Q: A tryptophan sits in a loop of the target, a thioredoxin from Micromonosporaceae, and an antibody Fv is modelled against it. How do they meet?

Target: MDRSGAGTSALPSDDRPATLAADDAHPAADQILLDLGVDPATPVTLLQFSSAFCAPCRATRRVLADVATMVDGVTHLEVDAESHLDAVRALDIWRTPTTLIVSGGRVVQRASGVPGKAQVVAAVAPMIGSVA

Starting Fv: VH: QVQLVQSGAEMKKPGSSVKVSCKASGGIYSLLIIDWVRQAPGQGLEWMGGILILVDTAKYAEKFQGRLTITADRATNTAYMELSSLRFEDTAIYYCARFPQGDAGDYVFDYWGQGTLVTVSS VL: DIVMTQSPLSLPVTPGEPASISCRSNQSLNGMNLGAFLNWYLQRPGQSPQVLIYFASLRAPGVPDRFSGSGSGTDFTLKISRVEAEDVGVYYCMQDRLVPFTFGPGTKVDIK

The predicted pose of the binder on its target:
């Protein structure tokens, strides 16, 4: 669906594809997020899928770690895609790096490739405000 | 260096099926995606579908849903496409390809297979 | 589906002169990434396509620096600073942001 990193612009917002179910449709996906170590008490998790031999994965790690440091309530979690093939399939991960923005136990946005720091901050800011 | 090598040309009759293979060799295979593109005589390029080999998950252009099947054999890094219910307008060169990813890393970005001519005639 | 158009569809060129090809999409090709999901390919006569530019502006390995890409959103341009005889062929833009991935109709570049 979304070779642009499955994190293509949301459909009504600018980055959403049509293939993945709405946030409320996948109980198995909710369990997958828990199994990967997403903490439901954390307001926003930047869930990064990475692989071996991936320079852009290292760049993404730096960007997301910086955002997690800058913004209270944001955590960065990095997952090796090759070690979690069930998650890769369930979450429709087509390339690495892929960043999933997880809030309220759901994937609310995604991006493929190396995201811009300012763009990640802009994406997470409303989610922190809504949790307040 | 990654190479994509395809199976040979096929002569087919309308209503039959064709299966084309695409073997990837010499490369790094994290989340390897192989896409299929065809080109009818005198026409442009048309994406048909692609497969993520690691998890054998394929996606298709809607036009080909129902008669195109893309599969993979991870052990041999080989992708296959099978197109059924062939018509005269399916006469084309069929390419497998690996499209560029955003960072060069240690991938080779410009590799297309050599193409497989499929001719559909009675 | 994202519809891709190209202009011109035919481009006669004189070796040594610049050339420019336009590509337009009916939806933004930007994402959260800093670039755009727009690639440029050259298909020389009798050959498979080869990538020249990816992510709108990055030259693929081995591609001469006379080729450059620019643009964002819905408007993109491929430029050849000085055309050479080996540059003859059909140039396609292609979006890989959303499935189905789609190609422009092609721009045939020929020597005058």
């Amino acid at each position: 669906m979304d070779r642009s990193g499955a994190g293509t612009s949301a459909l009504p917002s600018d980055d959403r594809p049509a293939t993945l179910a709405a946030d409320d449709a996948h109980p198995a996906a909710d369990q997958i997020l828990l199994d990967l170590g997403v903490d439901p008490a954390t307001p926003v998790t930047l869930l990064q899928f990475s692989s071996a031999f991936c320079a852009p994965c290292r760049a993404t790690r730096r960007v997301l770690a910086d955002v997690a440091t800058m913004v209270d309530g944001v955590t960065h979690l990095e997952v090796d895609a090759e070690s979690h093939l069930d998650a890769v399939r369930a979450l429709d991960i087509w390339r690495t790096p892929t960043t999933l923005i997880v809030s309220g136990g759901r994937v609310v946005q995604r991006a493929s490739g190396v995201p811009g720091k300012a763009q990640v901050v802009a994406a997470v800011a409303p989610m922190i405000g809504s949790v307040a | 260096q990654v190479q994509l090598v395809q199976s040979g040309a096929e002569m087919k009759k309308p209503g039959s099926s064709v299966k084309v293979s695409c073997k990837a060799s010499g490369g790094i295979y994290s989340l390897l995606i192989i896409d299929w593109v065809r080109q009818a005589p005198g026409q442009g390029l048309e994406w048909m579908g692609g497969i993520l080999i690691l998890v054998d998950t394929a996606k298709y252009a809607e036009k080909f849903q129902g008669r195109l099947t893309i599969t993979a054999d991870r052990a041999t890094n080989t992708a296959y496409m099978e197109l059924s219910s062939l018509r005269f307008e399916d006469t084309a060169i069929y390419y497998c390809a690996r499209f560029p990813q955003g960072d060069a890393g240690d991938y080779v970005f410009d590799y297309w297979g050599q193409g497989t001519l499929v001719t559909v005639s009675s | 589906d994202i519809v891709m158009t190209q202009s011109p569809l035919s481009l006669p060129v004189t070796p040594g002169e610049p050339a420019s090809i336009s590509c337009r999409s009916n939806q933004s090709l930007n994402g959260m990434n800093l670039g755009a999901f727009l690639n440029w390919y050259l298909q020389r006569p009798g050959q498979s396509p080869q990538v020249l530019i990816y992510f709108a502006s990055l030259r693929a390995p081995g591609v001469p620096d006379r080729f450059s890409g620019s643009g964002s959103g819905t408007d993109f341009t491929l430029k050849i600073s000085r055309v050479e005889a080996e540059d003859v062929g059909v140039y396609y833009c292609m979006q890989d942001r959303l499935v189905p991935f789609t190609f422009g109709p092609g721009t045939k570049v020929d020597i005058k």

A: Whatever is said here about binding comes from computed structures and outcomes, not measurements. Numbering runs sequentially along each chain; antibody residues carry VH or VL, and the rest are the target's.

That tryptophan, Trp94, lies against VH Ile33, Leu52 and Lys59. VH Val55 rests on the helix bearing Leu85 and Arg89, while CDR-L1 covers the region from Ala111 to Val120. Each step builds on the current lead, initially this design.

Q: What comes of VH D35P with VL R97K and L98Y?

A: The combination is predicted to impair binding. VL Arg97 forms a salt bridge with Asp15, while the other two positions have no lasting target contact. The variant cannot be placed reliably, so its contacts offer no explanation, though proline might strain the VH backbone.

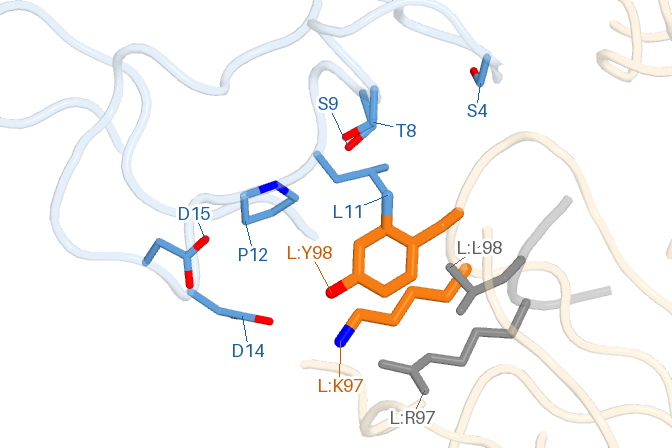
VL R97K and L98Y near target Pro12, Asp14 and Asp15, with old side chains gray, new ones orange and target residues blue. Here and below, any dashes link polar atoms that lie close in one sampled model; only those that persist from model to model count as bonds in the text.

Q: And VH I33Y with VL F37V?

A: This pair is predicted to impair binding, and its placement is uncertain. VH Ile33 lies against Trp94, where tyrosine may be too bulky. VL Phe37 only grazes Arg95 and Ser112, but shrinking it could also matter.

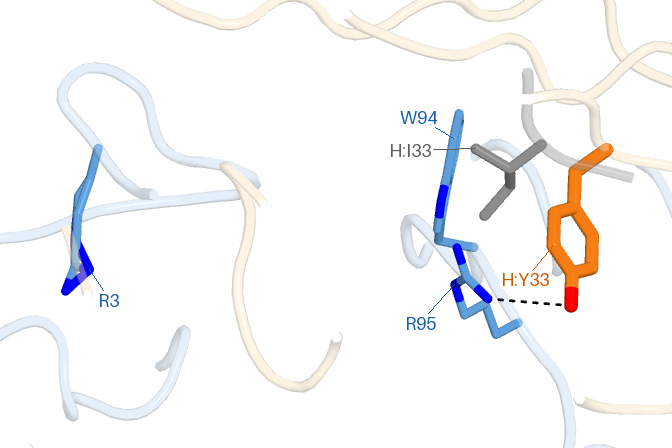
VH I33Y with target Trp94 and Arg95.

Q: What about VH I33M with VL N33S and D96A?

A: These are predicted to impair binding severely, leaving no dependable pose. VL Asn33 hydrogen-bonds to the backbone of Ser112 and Val114, which a shorter serine may not reach. The Trp94 contact of VH Ile33 and VL Asp96's faint touch on Arg3 and Arg95 are also at stake.

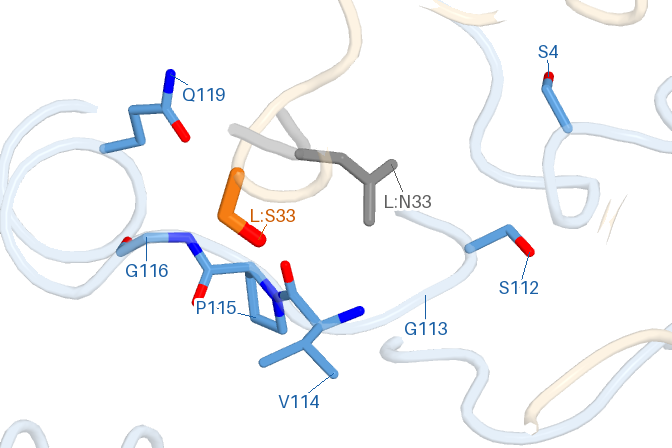
VL N33S, laid onto the earlier design's pose, beside target Ser112 to Gly116.

Q: How do VL N33D and L98I fare?

A: They are predicted to impair binding sharply, again without a trustworthy pose. Aspartate has asparagine's shape but cannot donate hydrogen bonds to backbone carbonyls. Since VL Leu98 has no stable target contact, losing the amide is the likelier cause, though it is not tested alone.

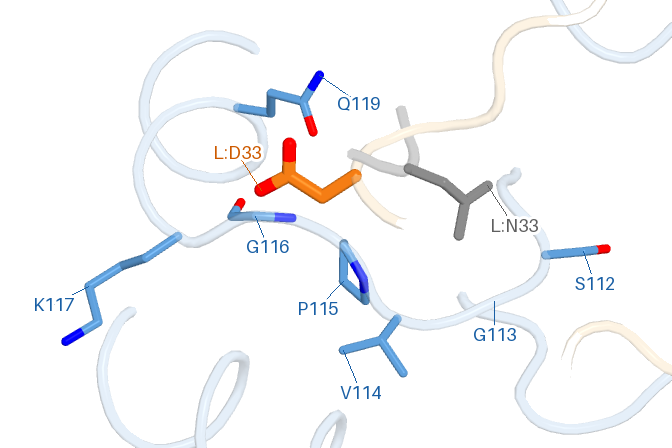
VL N33D beside target Ser112, Gly113 and Val114.

Q: What happens with VH P100A, VL M32F and VL R97L?

A: Together they are predicted to impair binding greatly. VL Met32 nestles against Ala111, Gln119 and Val120, and VL Arg97 pairs with Asp15. VH Pro100 has no regular target contact but may shape CDR-H3. With the variant's position unresolved, the cause stays open.

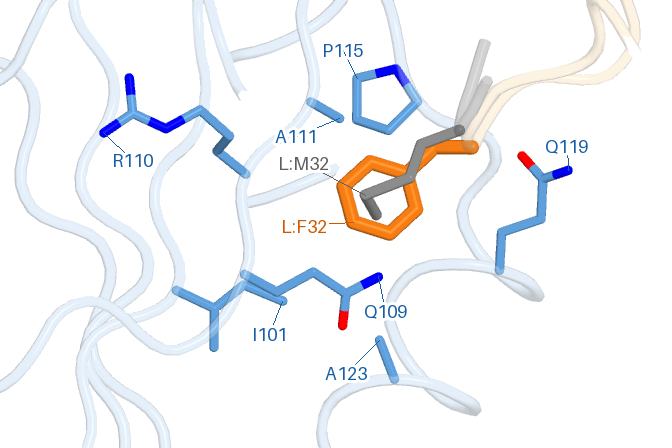
VL M32F among target Gln109, Ala111, Pro115 and Gln119.

Q: And VH V55E with VL L34Y and R97H?

A: This step is predicted to impair binding heavily, and no reliable arrangement emerges. VH Val55 rests on Leu85 and Arg89, a partly greasy surface that may suit glutamate poorly despite the arginine. VL Leu34's contact with Gly116 and VL Arg97's salt bridge are in play too. The starting design remains the current lead.

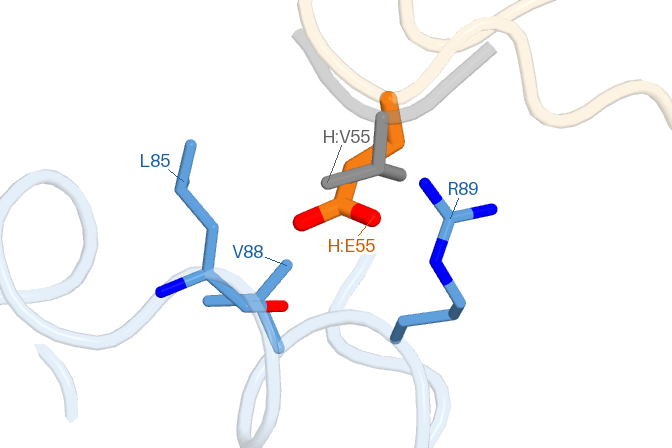
VH V55E, laid onto the earlier design's pose, facing target Leu85, Val88 and Arg89.

Q: What do VH I33T, VL R97L and VL L98E do?

A: They are predicted to improve binding substantially. VH Thr33 keeps the Trp94 contact with a smaller, still branched side chain. VL Leu97 trades the Asp15 salt bridge for contact with Ala6, and VL Glu98 now brushes Ser4 and Gly7. The Fv shifts, and VH Ile28 leaves Phe53.

These contacts hardly explain so large a gain, but the salt bridge appears dispensable. All three mutations enter the current lead.

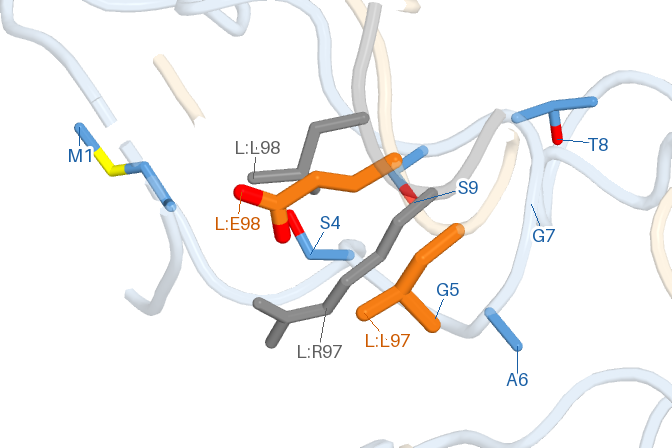
VL R97L and L98E near target Ser4, Ala6 and Gly7.

Q: How about VH G50L and I51S?

A: The pair is predicted to impair binding. Both original CDR-H2 residues skim Trp94, and neither replacement keeps a steady contact. In the shifted pose, VL Asp96 bonds to Arg95 and VL Phe101 reaches Trp94, but VH Lys59 comes off that ring. The snug fit around the tryptophan may be disturbed.

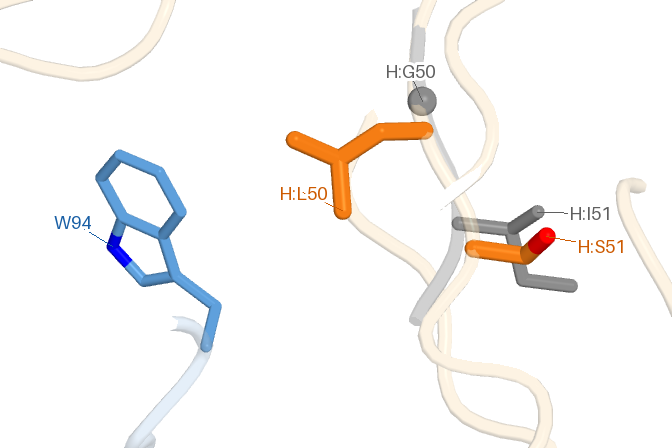
VH G50L and I51S beside target Trp94.

Q: And VH Y29N with G102W?

A: These are predicted to impair binding markedly. VH position 29 only grazes Glu82, before and after. VH Trp102 presses against Arg95 and Thr96, where glycine scarcely met Arg95, but the Fv moves and VH Leu31 loses Arg95. The large ring may displace existing contacts.

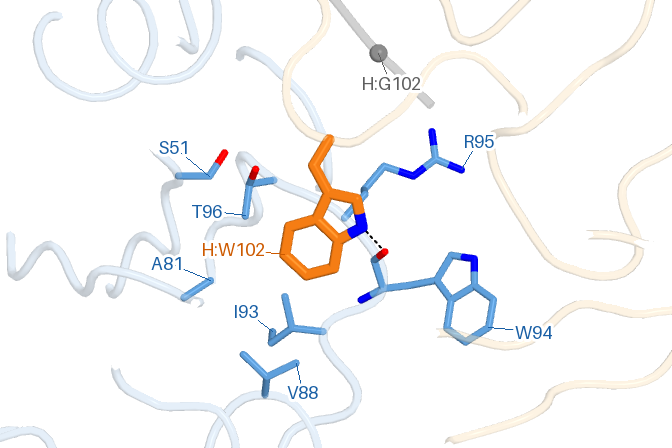
VH G102W near target Trp94, Arg95 and Thr96, with the old binder laid onto the new pose.

Q: What follows from VH K59G and D106P?

A: They are predicted to impair binding badly, with no settled pose. Glycine can supply neither VH Lys59's salt bridge to Asp92 nor its contact with Trp94. Proline replaces VH Asp106, which lies against Cys54, and may distort CDR-H3. Either could be responsible.

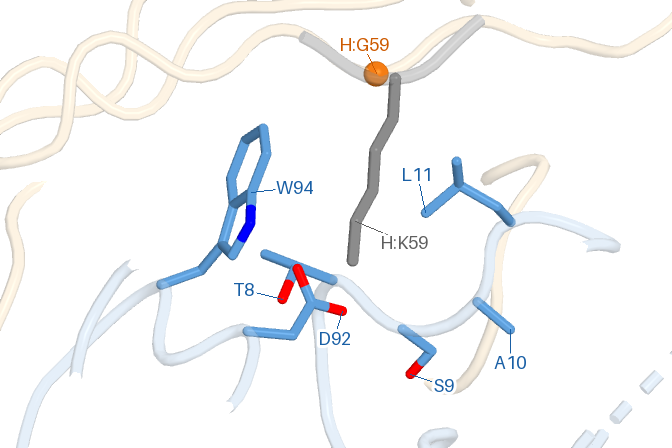
VH K59G, laid onto the earlier design's pose, near target Asp92 and Trp94.

Q: What about VL M32F, D96N and F101Y?

A: This trio is predicted to improve binding. VL Phe32 keeps methionine's contacts with Gln109, Ala111 and Gln119 and the backbone bond to Gly116, exchanging Ile101 and Val120 for Pro115 and Ala123. VL Asn96 and Tyr101 both hydrogen-bond to Arg95, which their predecessors met faintly or not steadily. As the pose adjusts, VH Val55 gains Val88, and VH Gln101 reaches Pro56 and the Thr96 backbone.

The bonds to Arg95 plausibly help, though credit cannot be divided, and all three join the current lead. M32F and R97L are now both present, so their earlier loss may reflect VH P100A or the different background.

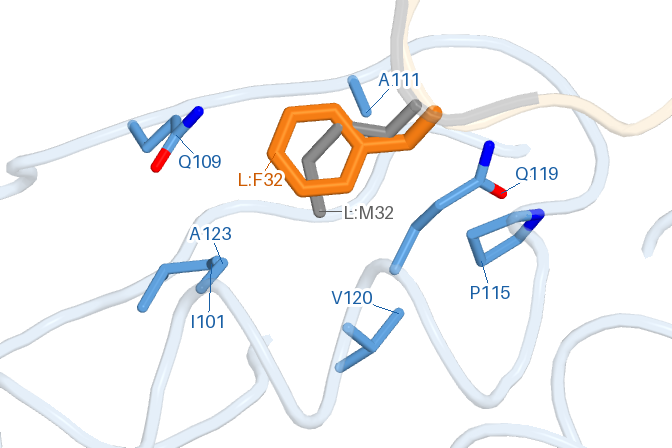
VL M32F among target Gln109, Ala111, Pro115, Gln119 and Ala123.

Q: And VH D103G with VL L34V?

A: The pair is predicted to improve binding. VH Asp103 merely brushes Pro56, whereas glycine bonds through its backbone to Ser51. VL Leu34 has no steady contact by now, while valine makes a backbone-to-backbone bond with Val114. Smaller side chains may let both loops approach closer.

With the accompanying shift, VH Gln101 exchanges Pro56 and its Thr96 bond for Trp94 and Arg95, and VL Asn33 releases Ser112. Both mutations pass into the current lead.

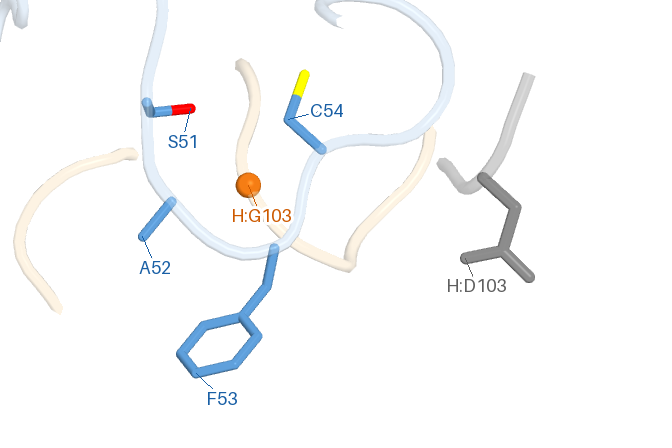
VH D103G beside target Ser51 to Cys54, with the old binder laid onto the new pose.

Q: How do VH I51V, VL F32Y and VL F37T fare?

A: They are predicted to impair binding strongly. VL Tyr32 touches Gly113 instead of phenylalanine's broad patch, perhaps because its hydroxyl fits poorly there. VL Thr37 loses the light contacts with Arg95, Ser112 and Gly113, while VH position 51 still skims Trp94. The Fv moves, taking VH Leu31 and Leu54 off Glu82, and the latter off Val88 too.

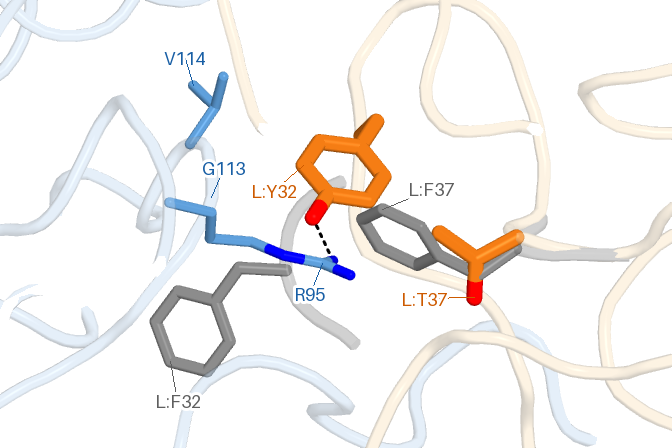
VL F32Y and F37T near target Arg95, Gly113 and Val114, with the old binder laid onto the new pose.

Q: And VH L54Y, V55N and Y107W?

A: These are predicted to impair binding considerably. VH Leu54 and Val55 together cover Glu82, Leu85, Val88 and Arg89; their replacements manage only a Leu85 contact and a backbone bond to Arg89. VH Trp107 keeps tyrosine's hold on Arg95 and Thr96 and spreads to Pro97, Ser112 and Gly113. In the altered pose, VL Val34 nestles against Val114, but VL Asn96 loses a bond to Arg95 and VH Leu31 leaves Glu82. Poorer coverage of the helix may outweigh the additions.

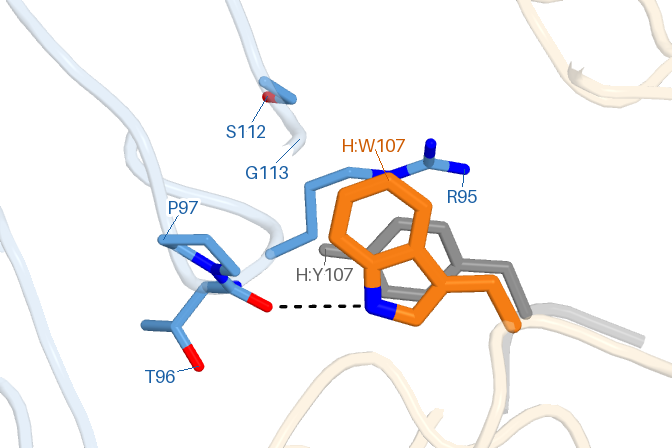
VH Y107W among target Arg95, Thr96, Pro97, Ser112 and Gly113.

Q: Which design comes out best?

A: The one with VH I33T and D103G, plus VL M32F, L34V, D96N, R97L, L98E and F101Y. It is predicted to bind far better than the start, with a confidently modelled interface.

Final Fv: VH: QVQLVQSGAEMKKPGSSVKVSCKASGGIYSLLTIDWVRQAPGQGLEWMGGILILVDTAKYAEKFQGRLTITADRATNTAYMELSSLRFEDTAIYYCARFPQGGAGDYVFDYWGQGTLVTVSS VL: DIVMTQSPLSLPVTPGEPASISCRSNQSLNGFNVGAFLNWYLQRPGQSPQVLIYFASLRAPGVPDRFSGSGSGTDFTLKISRVEAEDVGVYYCMQNLEVPYTFGPGTKVDIK

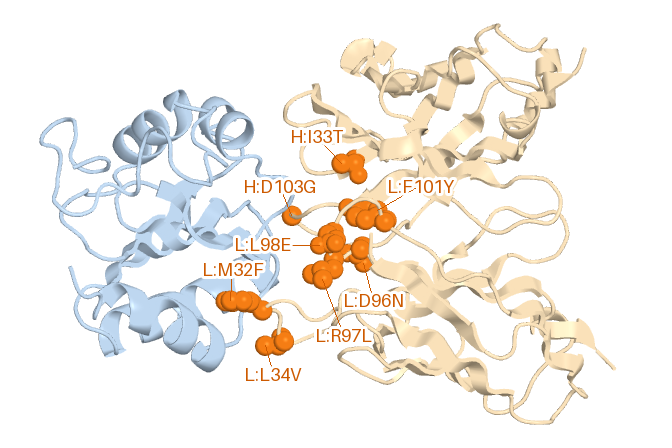
The whole final complex, target pale blue and binder pale orange, with side chains that differ from the start as orange spheres.

Q: What does this target want from a binder?

A: The predictions favor enclosing Trp94 with a compact VH Thr33, a hydrophobic VH Leu52 and the long VH Lys59, which also pairs with Asp92. Arg95 suits neutral hydrogen-bonding partners: VH Gln101, VL Asn96 and VL Tyr101, with VH Tyr107 alongside. The Leu85 helix suits aliphatic residues at VH 54 and 55. Around Ala111 to Ala123, they favor phenylalanine at VL 32 and asparagine at VL 33, while small residues at VL 34 and VH 103 accompany backbone bonds.

They disfavor bulk at VH 33, 50 and 102, polar residues at VH 55, tyrosine at VL 32, replacing VL Asn33 or VH Lys59, and shrinking VL Phe37. Because every mutation comes in a group, each preference remains an inference.